User: What surface of the target does this antibody Fv cover? The target is a MazF family transcriptional regulator from Streptomyces.

Target sequence: MKRGDVWSLPDERHVLVVSLSGLDEAYGAVLGLVLHPAGRYPDTAMSVGIDTPIPCTAVAVNLQQLRAVRFAEATHQGTVDPATMARVDQALRAVLDL

Starting design: VH: QVQLQESGPGLVKPSETLSLTCTVSGFSISKGFWHWVRQAPGKGLEWLGVIYSGGLTDYNTPFTSRLTISVDTSKNQFSLKLSSVTAADTAVYYCARGTNSSLDHWGQGTLVTVSS VL: EIVLTQSPDFQSVTPKEKVTITCRASQSVDIYLHWYQQKPDQSPKLLIKHATTLMSGIPSRFSGSGSGTDFTLTINSLEAEDAATYYCQQDVNLEMTFGQGTKLEIK

Modelled complex:
């Protein structure tokens, strides 16, 4: 799994991978943001609107570890564009005080 | 029609390994997610872990050092081993199928008692 | 760890009454909250997934509502066969957790 990938899990949950690419193979887990439907959260410094691959909102404080088994039978939806990922990076830096 | 049935010894001595097998019929174990859940007498439900047939697992944190879940696709079975058991491990053990989220099919449950 | 707290722990009920059971999460679980029914000496049965989606074959008198931290299971007109213990369950994090259960008994 690569950083910036959006996956749909078998329970229809969408996840944006934000950890180092290949971490699932190295450690059996990734760090991800569970994505919310577009328009459900206001735009803030910690919430990033995403248009592609799926209209949604990433909320940086919802960063969580997701074990590789959670992605069994998951469907790759696409990759978030670099400009939007830069905004996600800024939100993550703000939440993590980096 | 999917059916799950637990089997294994009903009595296990302290410090030994609890070993159970779930036999699945009406559905191929090479698909779906296969869970173990337990319920101590008079208590609530406790999720133990899940396996996908490719061998990927996830275990509830308190059990990570003692629990092994495995799958045998040729027999359409998955199994649980819980090492170093104590009386606190006395429970009804259920196998279940579902997504990695909710559990839509359950076995009948089997009581395992940990006693000298 | 996300703790799910159900209310009430126990309720004695009369047939045809409306029954409401609540589940409160210690932190948001969004819509990823599920309800199970467990009759005496039986395995649990999934009633509702994702807070509101009624599973196939479950009577329409059952309904679920809520999102975030506060969730409700409603039995609109209780039947005698609905006497059981009800559990909520979440999986928004890596660990699944269940509420402590709500036992319904018939008067």
């Amino acid at each position: 799994m690569k950083r910036g990938d959006v996956w749909s899990l078998p329970d229809e949950r969408h996840v944006l991978v934000v950890s180092l690419s290949g971490l699932d193979e190295a450690y059996g887990a990734v760090l991800g943001l569970v994505l919310h439907p577009a328009g459900r959260y206001p735009d803030t410094a910690m919430s990033v609107g995403i248009d592609t691959p799926i209209p949604c909102t990433a909320v940086a404080v919802n960063l969580q570890q997701l074990r590789a088994v959670r992605f069994a039978e998951a469907t790759h939806q696409g990759t978030v564009d670099p400009a939007t990922m830069a905004r996600v990076d800024q939100a993550l830096r703000a939440v993590l005080d980096l | 029609q999917v059916q799950l049935q637990e089997s294994g010894p009903g009595l296990v001595k302290p410090s030994e390994t609890l070993s159970l097998t779930c036999t699945v019929s009406g559905f191929s174990i090479s698909k779906g997610f296969w869970h173990w859940v337990r319920q101590a007498p008079g208590k609530g439900l406790e999720w133990l872990g899940v396996i996908y047939s490719g061998g990927l697992t996830d275990y509830n944190t308190p059990f990570t050092s003692r629990l092994t879940i495995s799958v045998d696709t040729s027999k359409n079975q998955f199994s649980l081993k819980l090492s170093s058991v104590t009386a606190a491990d006395t429970a009804v053990y259920y196998c279940a199928r579902g997504t990695n989220s909710s559990l839509d099919h359950w076995g009948q449950g089997t009581l395992v008692t940990v006693s000298s | 760890e996300i703790v799910l707290t159900q209310s009430p722990d126990f309720q004695s009920v009369t047939p045809k009454e409306k029954v409401t059971i609540t589940c409160r999460a210690s932190q948001s679980v969004d819509i990823y909250l599920h309800w199970y029914q467990q009759k005496p000496d039986q395995s649990p049965k999934l009633l509702i997934k994702h807070a509101t989606t009624l599973m196939s074959g479950i009577p329409s008198r059952f309904s679920g509502s809520g999102s975030g931290t506060d969730f409700t299971l409603t039995i609109n007109s209780l039947e005698a066969e609905d006497a059981a213990t009800y559990y909520c369950q979440q999986d928004v994090n890596l660990e699944m957790t269940f509420g402590q259960g709500t036992k319904l008994e018939i008067k």

Reply: The modelled site spans the target's loop residues Pro10, Asp11, His36, Ala72 and Glu73, strand residues Glu12, Arg13, Val34, Gln64 and Arg67, and helical Ala68, Val69 and Arg70. It mixes both charges with small nonpolar side chains. Every verdict on binding comes from a predicted interface, so structures and outcomes alike are computed, not measured. Numbering is sequential along each chain, with binder residues marked VH or VL.

User: Can you tell me whether VH Asn100Glu damages the interface?

Reply: Yes, binding is predicted to suffer. Neither the start nor this CDR-H3 mutant docks reliably, so contacts cannot say why. The start remains the working design, the best so far, on which each mutant is built and judged.

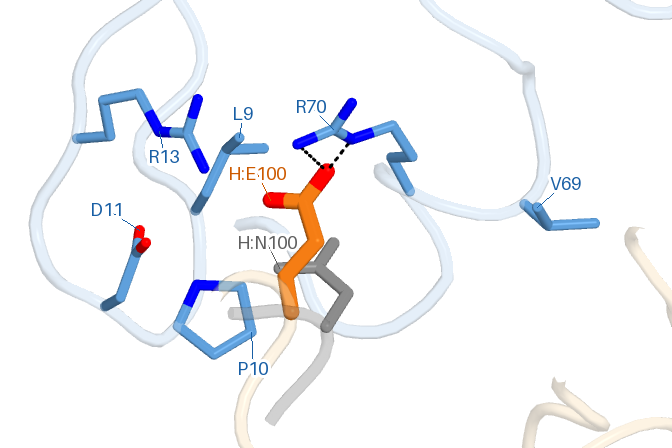
VH Asn100Glu is shown with the old side chain gray, the new one orange, and target residues including Asp11, Arg13 and Arg70 blue. Here and below, any dashes link polar atoms that lie close in one sampled model; a bond that most other predictions lack is treated as absent in the text.

User: Characterise the effect of VL Asn93Ser on binding.

Reply: Unfavourable: predicted binding suffers. The placement stays uncertain with this CDR-L3 substitution, leaving the loss unexplained, and asparagine stays.

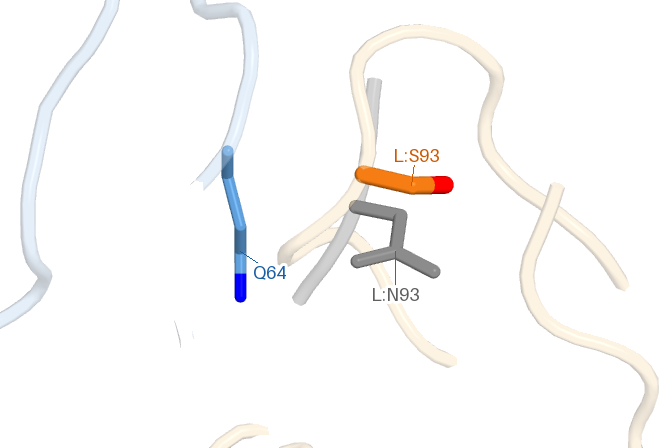
VL Asn93Ser is shown with target Gln64.

User: Evaluate the effect of VH Ser102Trp on affinity.

Reply: Predicted affinity increases. The binder now takes a definite position, with this CDR-H3 tryptophan against target Asp11. Its broad ring plausibly supplies packing surface that serine lacks. This becomes the working design.

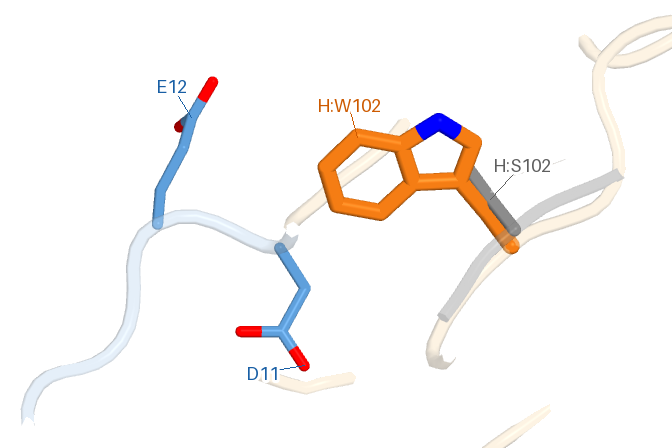
VH Ser102Trp is shown with target Asp11 and Glu12.

User: What happens to binding when the binder carries VL Asp91Glu?

Reply: Binding is expected to stay level. Either acid at this CDR-L3 position pairs with target Arg13 while lying near the similarly charged Asp11. The longer glutamate adds a salt bridge and a backbone hydrogen bond to target Arg70. However, VH Asp58 and Asn100 lose bonds to that arginine, and VH Tyr52 loses its hydrogen bond to target Glu73. Gains and losses may cancel, and aspartate stays.

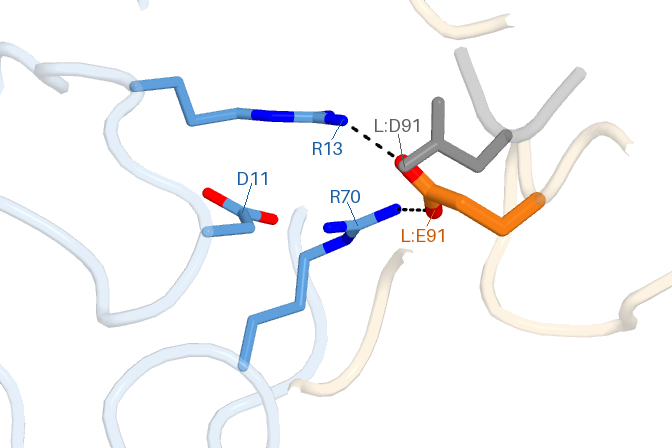
VL Asp91Glu is shown with target Asp11, Arg13 and Arg70.

User: Does VH Thr99Tyr damage the interface?

Reply: No, predicted binding holds. In CDR-H3, threonine rests against target Asp11, whereas tyrosine rests against Pro10. The trade appears even and is not carried forward.

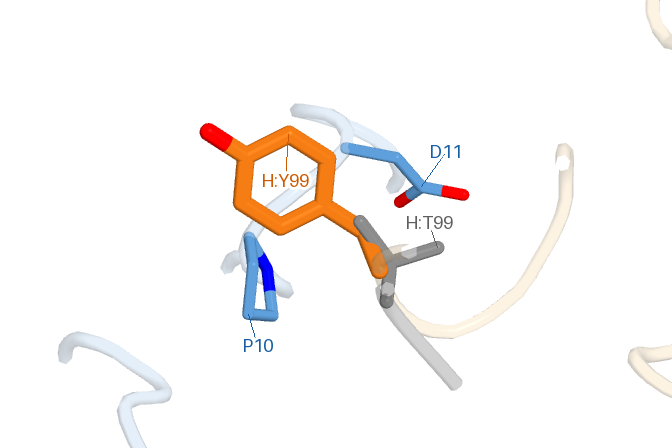
VH Thr99Tyr is shown with target Pro10 and Asp11.

User: Characterise the effect of VH Lys31Arg.

Reply: Neutral: modelled binding is essentially unaltered. Both positive side chains only graze target Glu73 from CDR-H1, which may be why the swap matters little. Lysine stays.

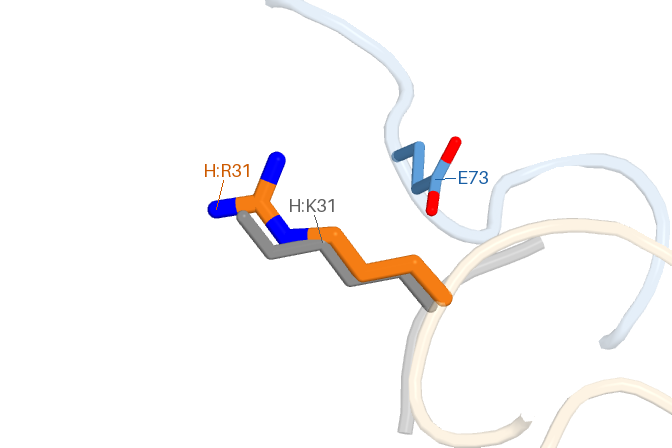
VH Lys31Arg is shown with target Glu73.

User: Evaluate what VH Asp58Pro does to affinity.

Reply: Computed affinity decreases. The CDR-H2 aspartate lies against target Arg67 and forms a salt bridge with Arg70, while the mutant cannot be placed with confidence. Proline removes a charge suited to this basic patch and may also distort the backbone. Aspartate stays.

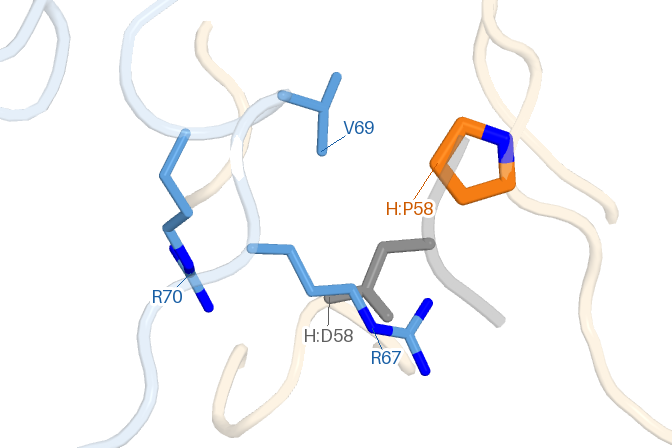
VH Asp58Pro is shown with target Arg67, Val69 and Arg70.

User: What happens with VH Phe33Lys?

Reply: Predicted binding deteriorates sharply. The CDR-H1 phenylalanine covers target Pro10 and Ala72, and with lysine no dependable arrangement emerges. A charge probably suits that nonpolar patch poorly. The working design keeps its ring.

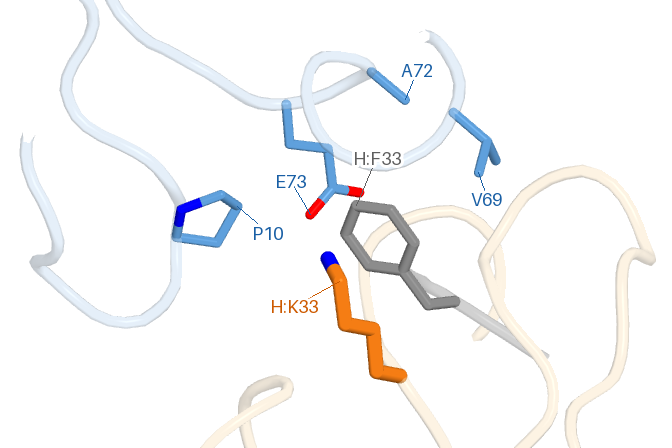
VH Phe33Lys is shown with target Pro10, Val69, Ala72 and Glu73.

User: Would VH Tyr52Trp/Asn100Trp damage the interface?

Reply: No, binding is expected to hold. In CDR-H2, VH Trp52 preserves tyrosine's packing against target Ala72 and Glu73 and its hydrogen bond to Glu73. VH Trp100 gives up asparagine's hydrogen bonds to target Arg70 but leans on both Val69 and Arg70.

Elsewhere, VH Ser101 gains a hydrogen bond to target Asp11, and target Arg70 gains one with VL Asp91 while losing bonds to VH Asp58 and VL Leu94. The effects of the two substitutions cannot be separated, and neither is kept.

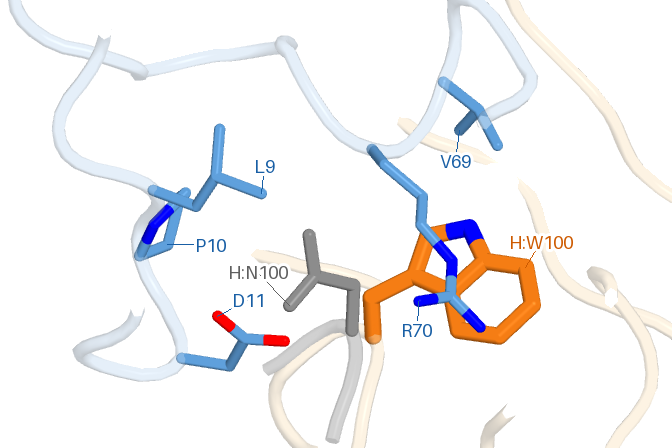
VH Asn100Trp is shown with target residues including Pro10, Val69 and Arg70.

User: Characterise the effect of VL Asp30Arg.

Reply: Strongly unfavourable: predicted binding suffers greatly. The CDR-L1 aspartate touches and hydrogen-bonds to target His36, whereas the mutant has no reliable docking. A long, positive side chain may fit badly where a short acid sits. Aspartate stays.

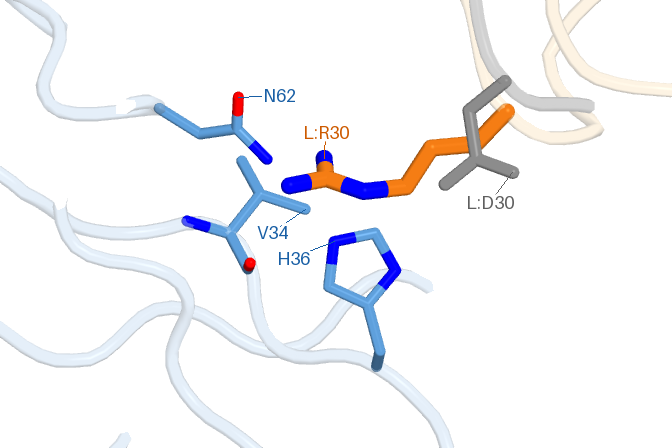
VL Asp30Arg is laid onto the working design's pose, with target Val34, His36 and Asn62.

User: Evaluate the effect of VH Ser101Arg on affinity.

Reply: Modelled affinity decreases steeply. The CDR-H3 serine nestles against target Asp11 and hydrogen-bonds to Arg13. Arginine leaves the binder's position uncertain, perhaps through crowding and repulsion from target Arg13. Serine stays.

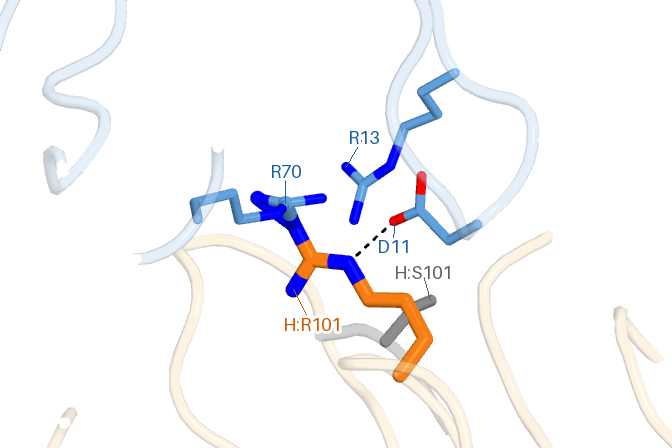
VH Ser101Arg is shown with target Asp11, Arg13 and Arg70.

User: What happens when the binder carries VH Phe33Asn/VL Lys49Arg?

Reply: Predicted binding stays level. VH Asn33 makes no lasting contact in place of the ring's packing, and VH Gly32 and Tyr52 lose hydrogen bonds to target Glu73. In the framework, VL Arg49 keeps lysine's salt bridge to target Glu12 and adds packing there, while VH Ser101 gains a hydrogen bond to target Asp11. Compensation is possible, but the pair cannot establish it. Neither substitution is kept.

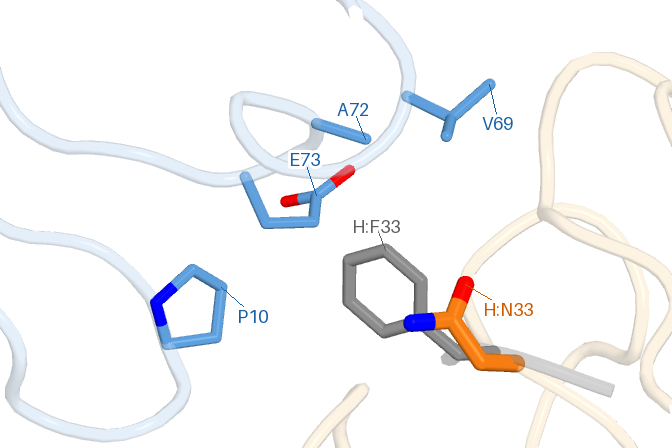
VH Phe33Asn is shown with target Pro10, Val69, Ala72 and Glu73.

User: Can you tell me whether VH Asn100Thr/VL Val92Asn damages the interface?

Reply: No, it is predicted to benefit binding greatly. VH Thr100 sits against target Val69 and Arg70, without asparagine's hydrogen bonds to Arg70. In CDR-L3, VL Asn92 only brushes target Arg13 and Gln64, as valine does. VH Asp58 loses its salt bridge to target Arg70, and VL Asp30 its hydrogen bond to target His36.

These contacts do not explain the gain, and neither substitution can take the credit alone. Both join VH Ser102Trp in the working design.

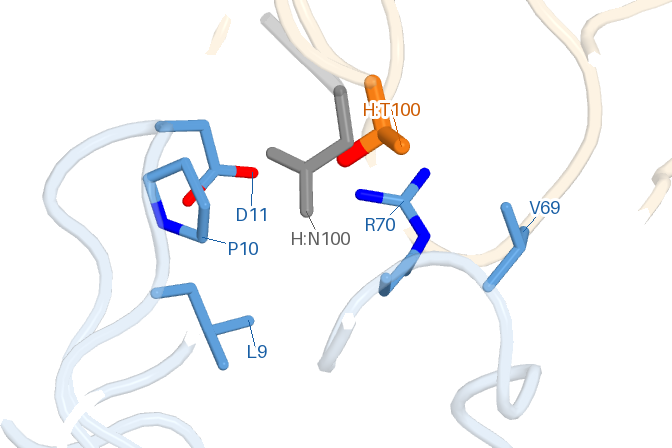
VH Asn100Thr is shown with target residues including Pro10, Val69 and Arg70.

User: Characterise the effect of VH Phe33Ser.

Reply: Strongly unfavourable: computed binding falls a long way. Phenylalanine now covers target Pro10, Val69 and Ala72, and serine holds none of them. VH Tyr52 shifts its packing from target Ala72 and Glu73 to Val69, and VH Leu56 leaves target Ala68. The ring, which stays, may therefore support its neighbours too.

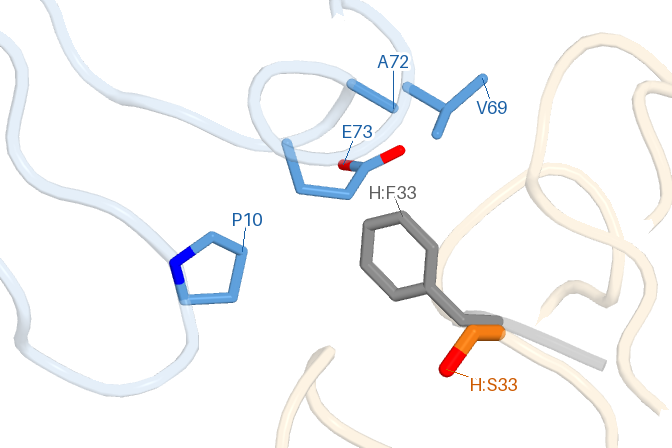
VH Phe33Ser is shown with target Pro10, Val69, Ala72 and Glu73.

User: Evaluate the effect of VH Tyr52Lys/Ser101Asp on affinity.

Reply: Predicted affinity decreases. VH Lys52 retains the packing against target Ala72 and Glu73, replacing the hydrogen bond to Glu73 with a salt bridge. VH Asp101 pairs with target Arg13 but, like serine, touches target Asp11, bringing two negative charges together. That repulsion might outweigh the new bridges, though either substitution could be responsible. Neither is kept.

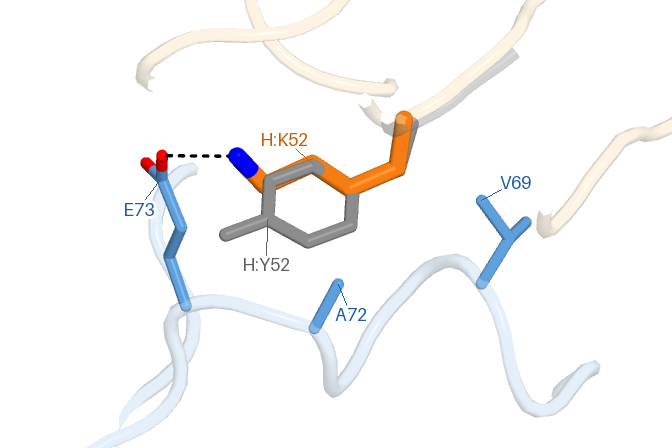
VH Tyr52Lys is shown with target Val69, Ala72 and Glu73.

User: What happens with VH Phe33Asn alone?

Reply: Binding is expected to deteriorate sharply. As with serine, the ring's contacts vanish, VH Tyr52 shifts to target Val69, and VH Leu56 leaves target Ala68. A new hydrogen bond from VH Thr100 to target Arg70 apparently cannot compensate. The earlier tolerance of asparagine could reflect either VL Lys49Arg or the different working design. Phenylalanine stays.

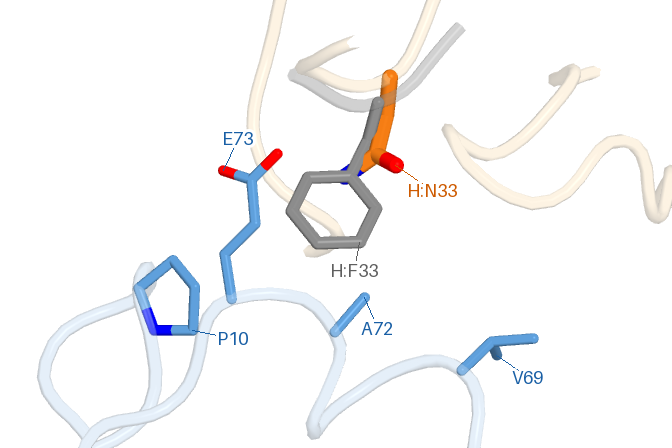
VH Phe33Asn is shown with target Pro10, Val69, Ala72 and Glu73.

User: Does VH Tyr52Ala damage the interface?

Reply: No, it is predicted to benefit binding. Alanine gives up tyrosine's packing and its hydrogen bond to target Glu73, and merely skims Val69 and Ala72. VH Phe33 also loses contact with target Val69. However, VH Ser53 now hydrogen-bonds to target Glu73, and VL Asn93 gains a backbone hydrogen bond to target Arg70. Removing bulk may let the loops settle more favourably. This becomes the working design.

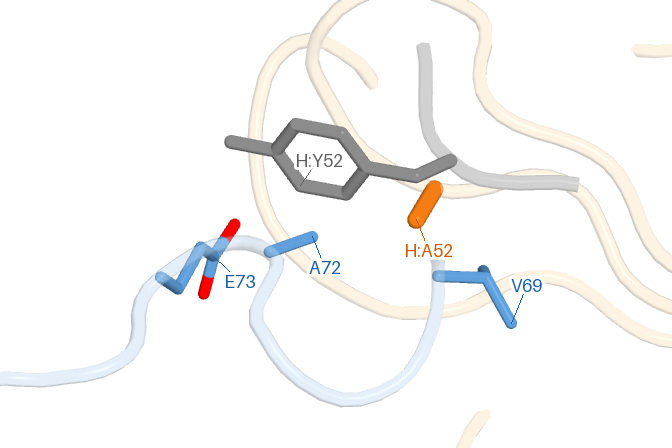
VH Tyr52Ala is shown with target Val69, Ala72 and Glu73.

User: Characterise the effect of VH Trp102Asn.

Reply: Unfavourable: modelled binding suffers. Tryptophan lies across target Asp11 and Glu12, while asparagine finds no consistent partner. VL His50 also loses its hydrogen bond to the backbone of target Asp11, although VH Val50 gains contact with target Val69. Like serine, asparagine seems too small to cover this surface, and tryptophan stays.

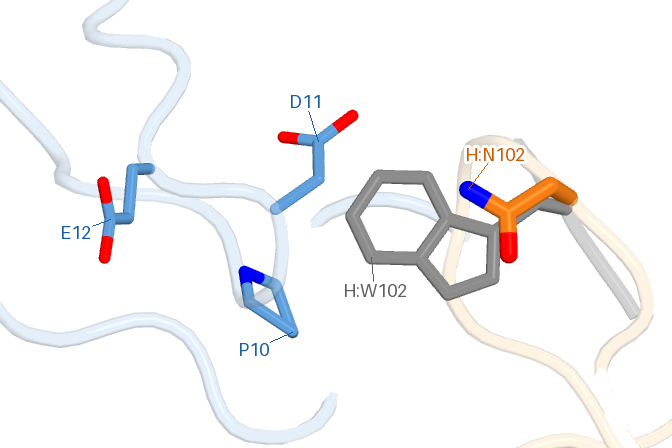
VH Trp102Asn is shown with target Pro10, Asp11 and Glu12.

User: Which design ranks best overall?

Reply: The one carrying VH Tyr52Ala/Asn100Thr/Ser102Trp and VL Val92Asn. Its interface is confidently modelled, and its predicted binding is far better than the start's.

Final design: VH: QVQLQESGPGLVKPSETLSLTCTVSGFSISKGFWHWVRQAPGKGLEWLGVIASGGLTDYNTPFTSRLTISVDTSKNQFSLKLSSVTAADTAVYYCARGTTSWLDHWGQGTLVTVSS VL: EIVLTQSPDFQSVTPKEKVTITCRASQSVDIYLHWYQQKPDQSPKLLIKHATTLMSGIPSRFSGSGSGTDFTLTINSLEAEDAATYYCQQDNNLEMTFGQGTKLEIK

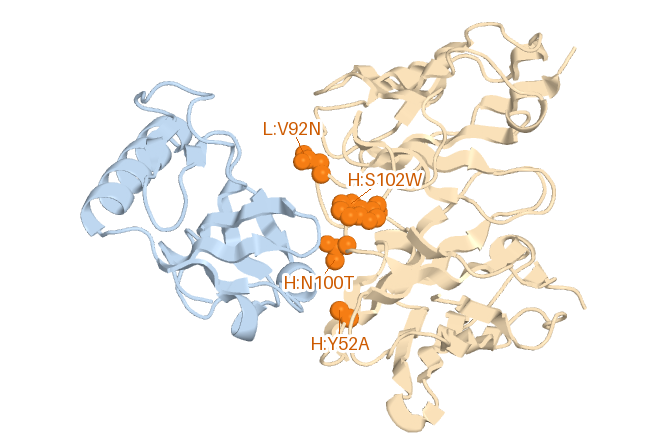
The whole final complex is shown with the target pale blue, the binder pale orange, and side chains that differ from the start as orange spheres.

User: What does this target want from a binder?

Reply: The predictions favour aromatic rings at two places: VH Phe33 on target Pro10 and Ala72, and VH Trp102 across target Asp11 and Glu12. They favour small side chains at VH Ser101, beside target Asp11, and at VH Ala52, whose neighbour Ser53 bonds to target Glu73. VH Thr100 and VL Asn92 are supported only as a pair. In the final model, the former touches target Arg70 and the latter makes a backbone hydrogen bond to target Gln64.

Complementary charges complete the modelled interface. VL Asp91 pairs with target Arg13 and Arg70, VL Lys49 with target Glu12, and both VH Asp58 and VL Glu95 with target Arg67.

The predictions disfavour arginine at VH 101 or VL 30, proline at VH 58, and a lone polar replacement of either ring. On the starting design they also disfavour glutamate at VH 100 and serine at VL 93. On a surface with such closely mixed charges, an added salt bridge does not by itself mean better predicted binding.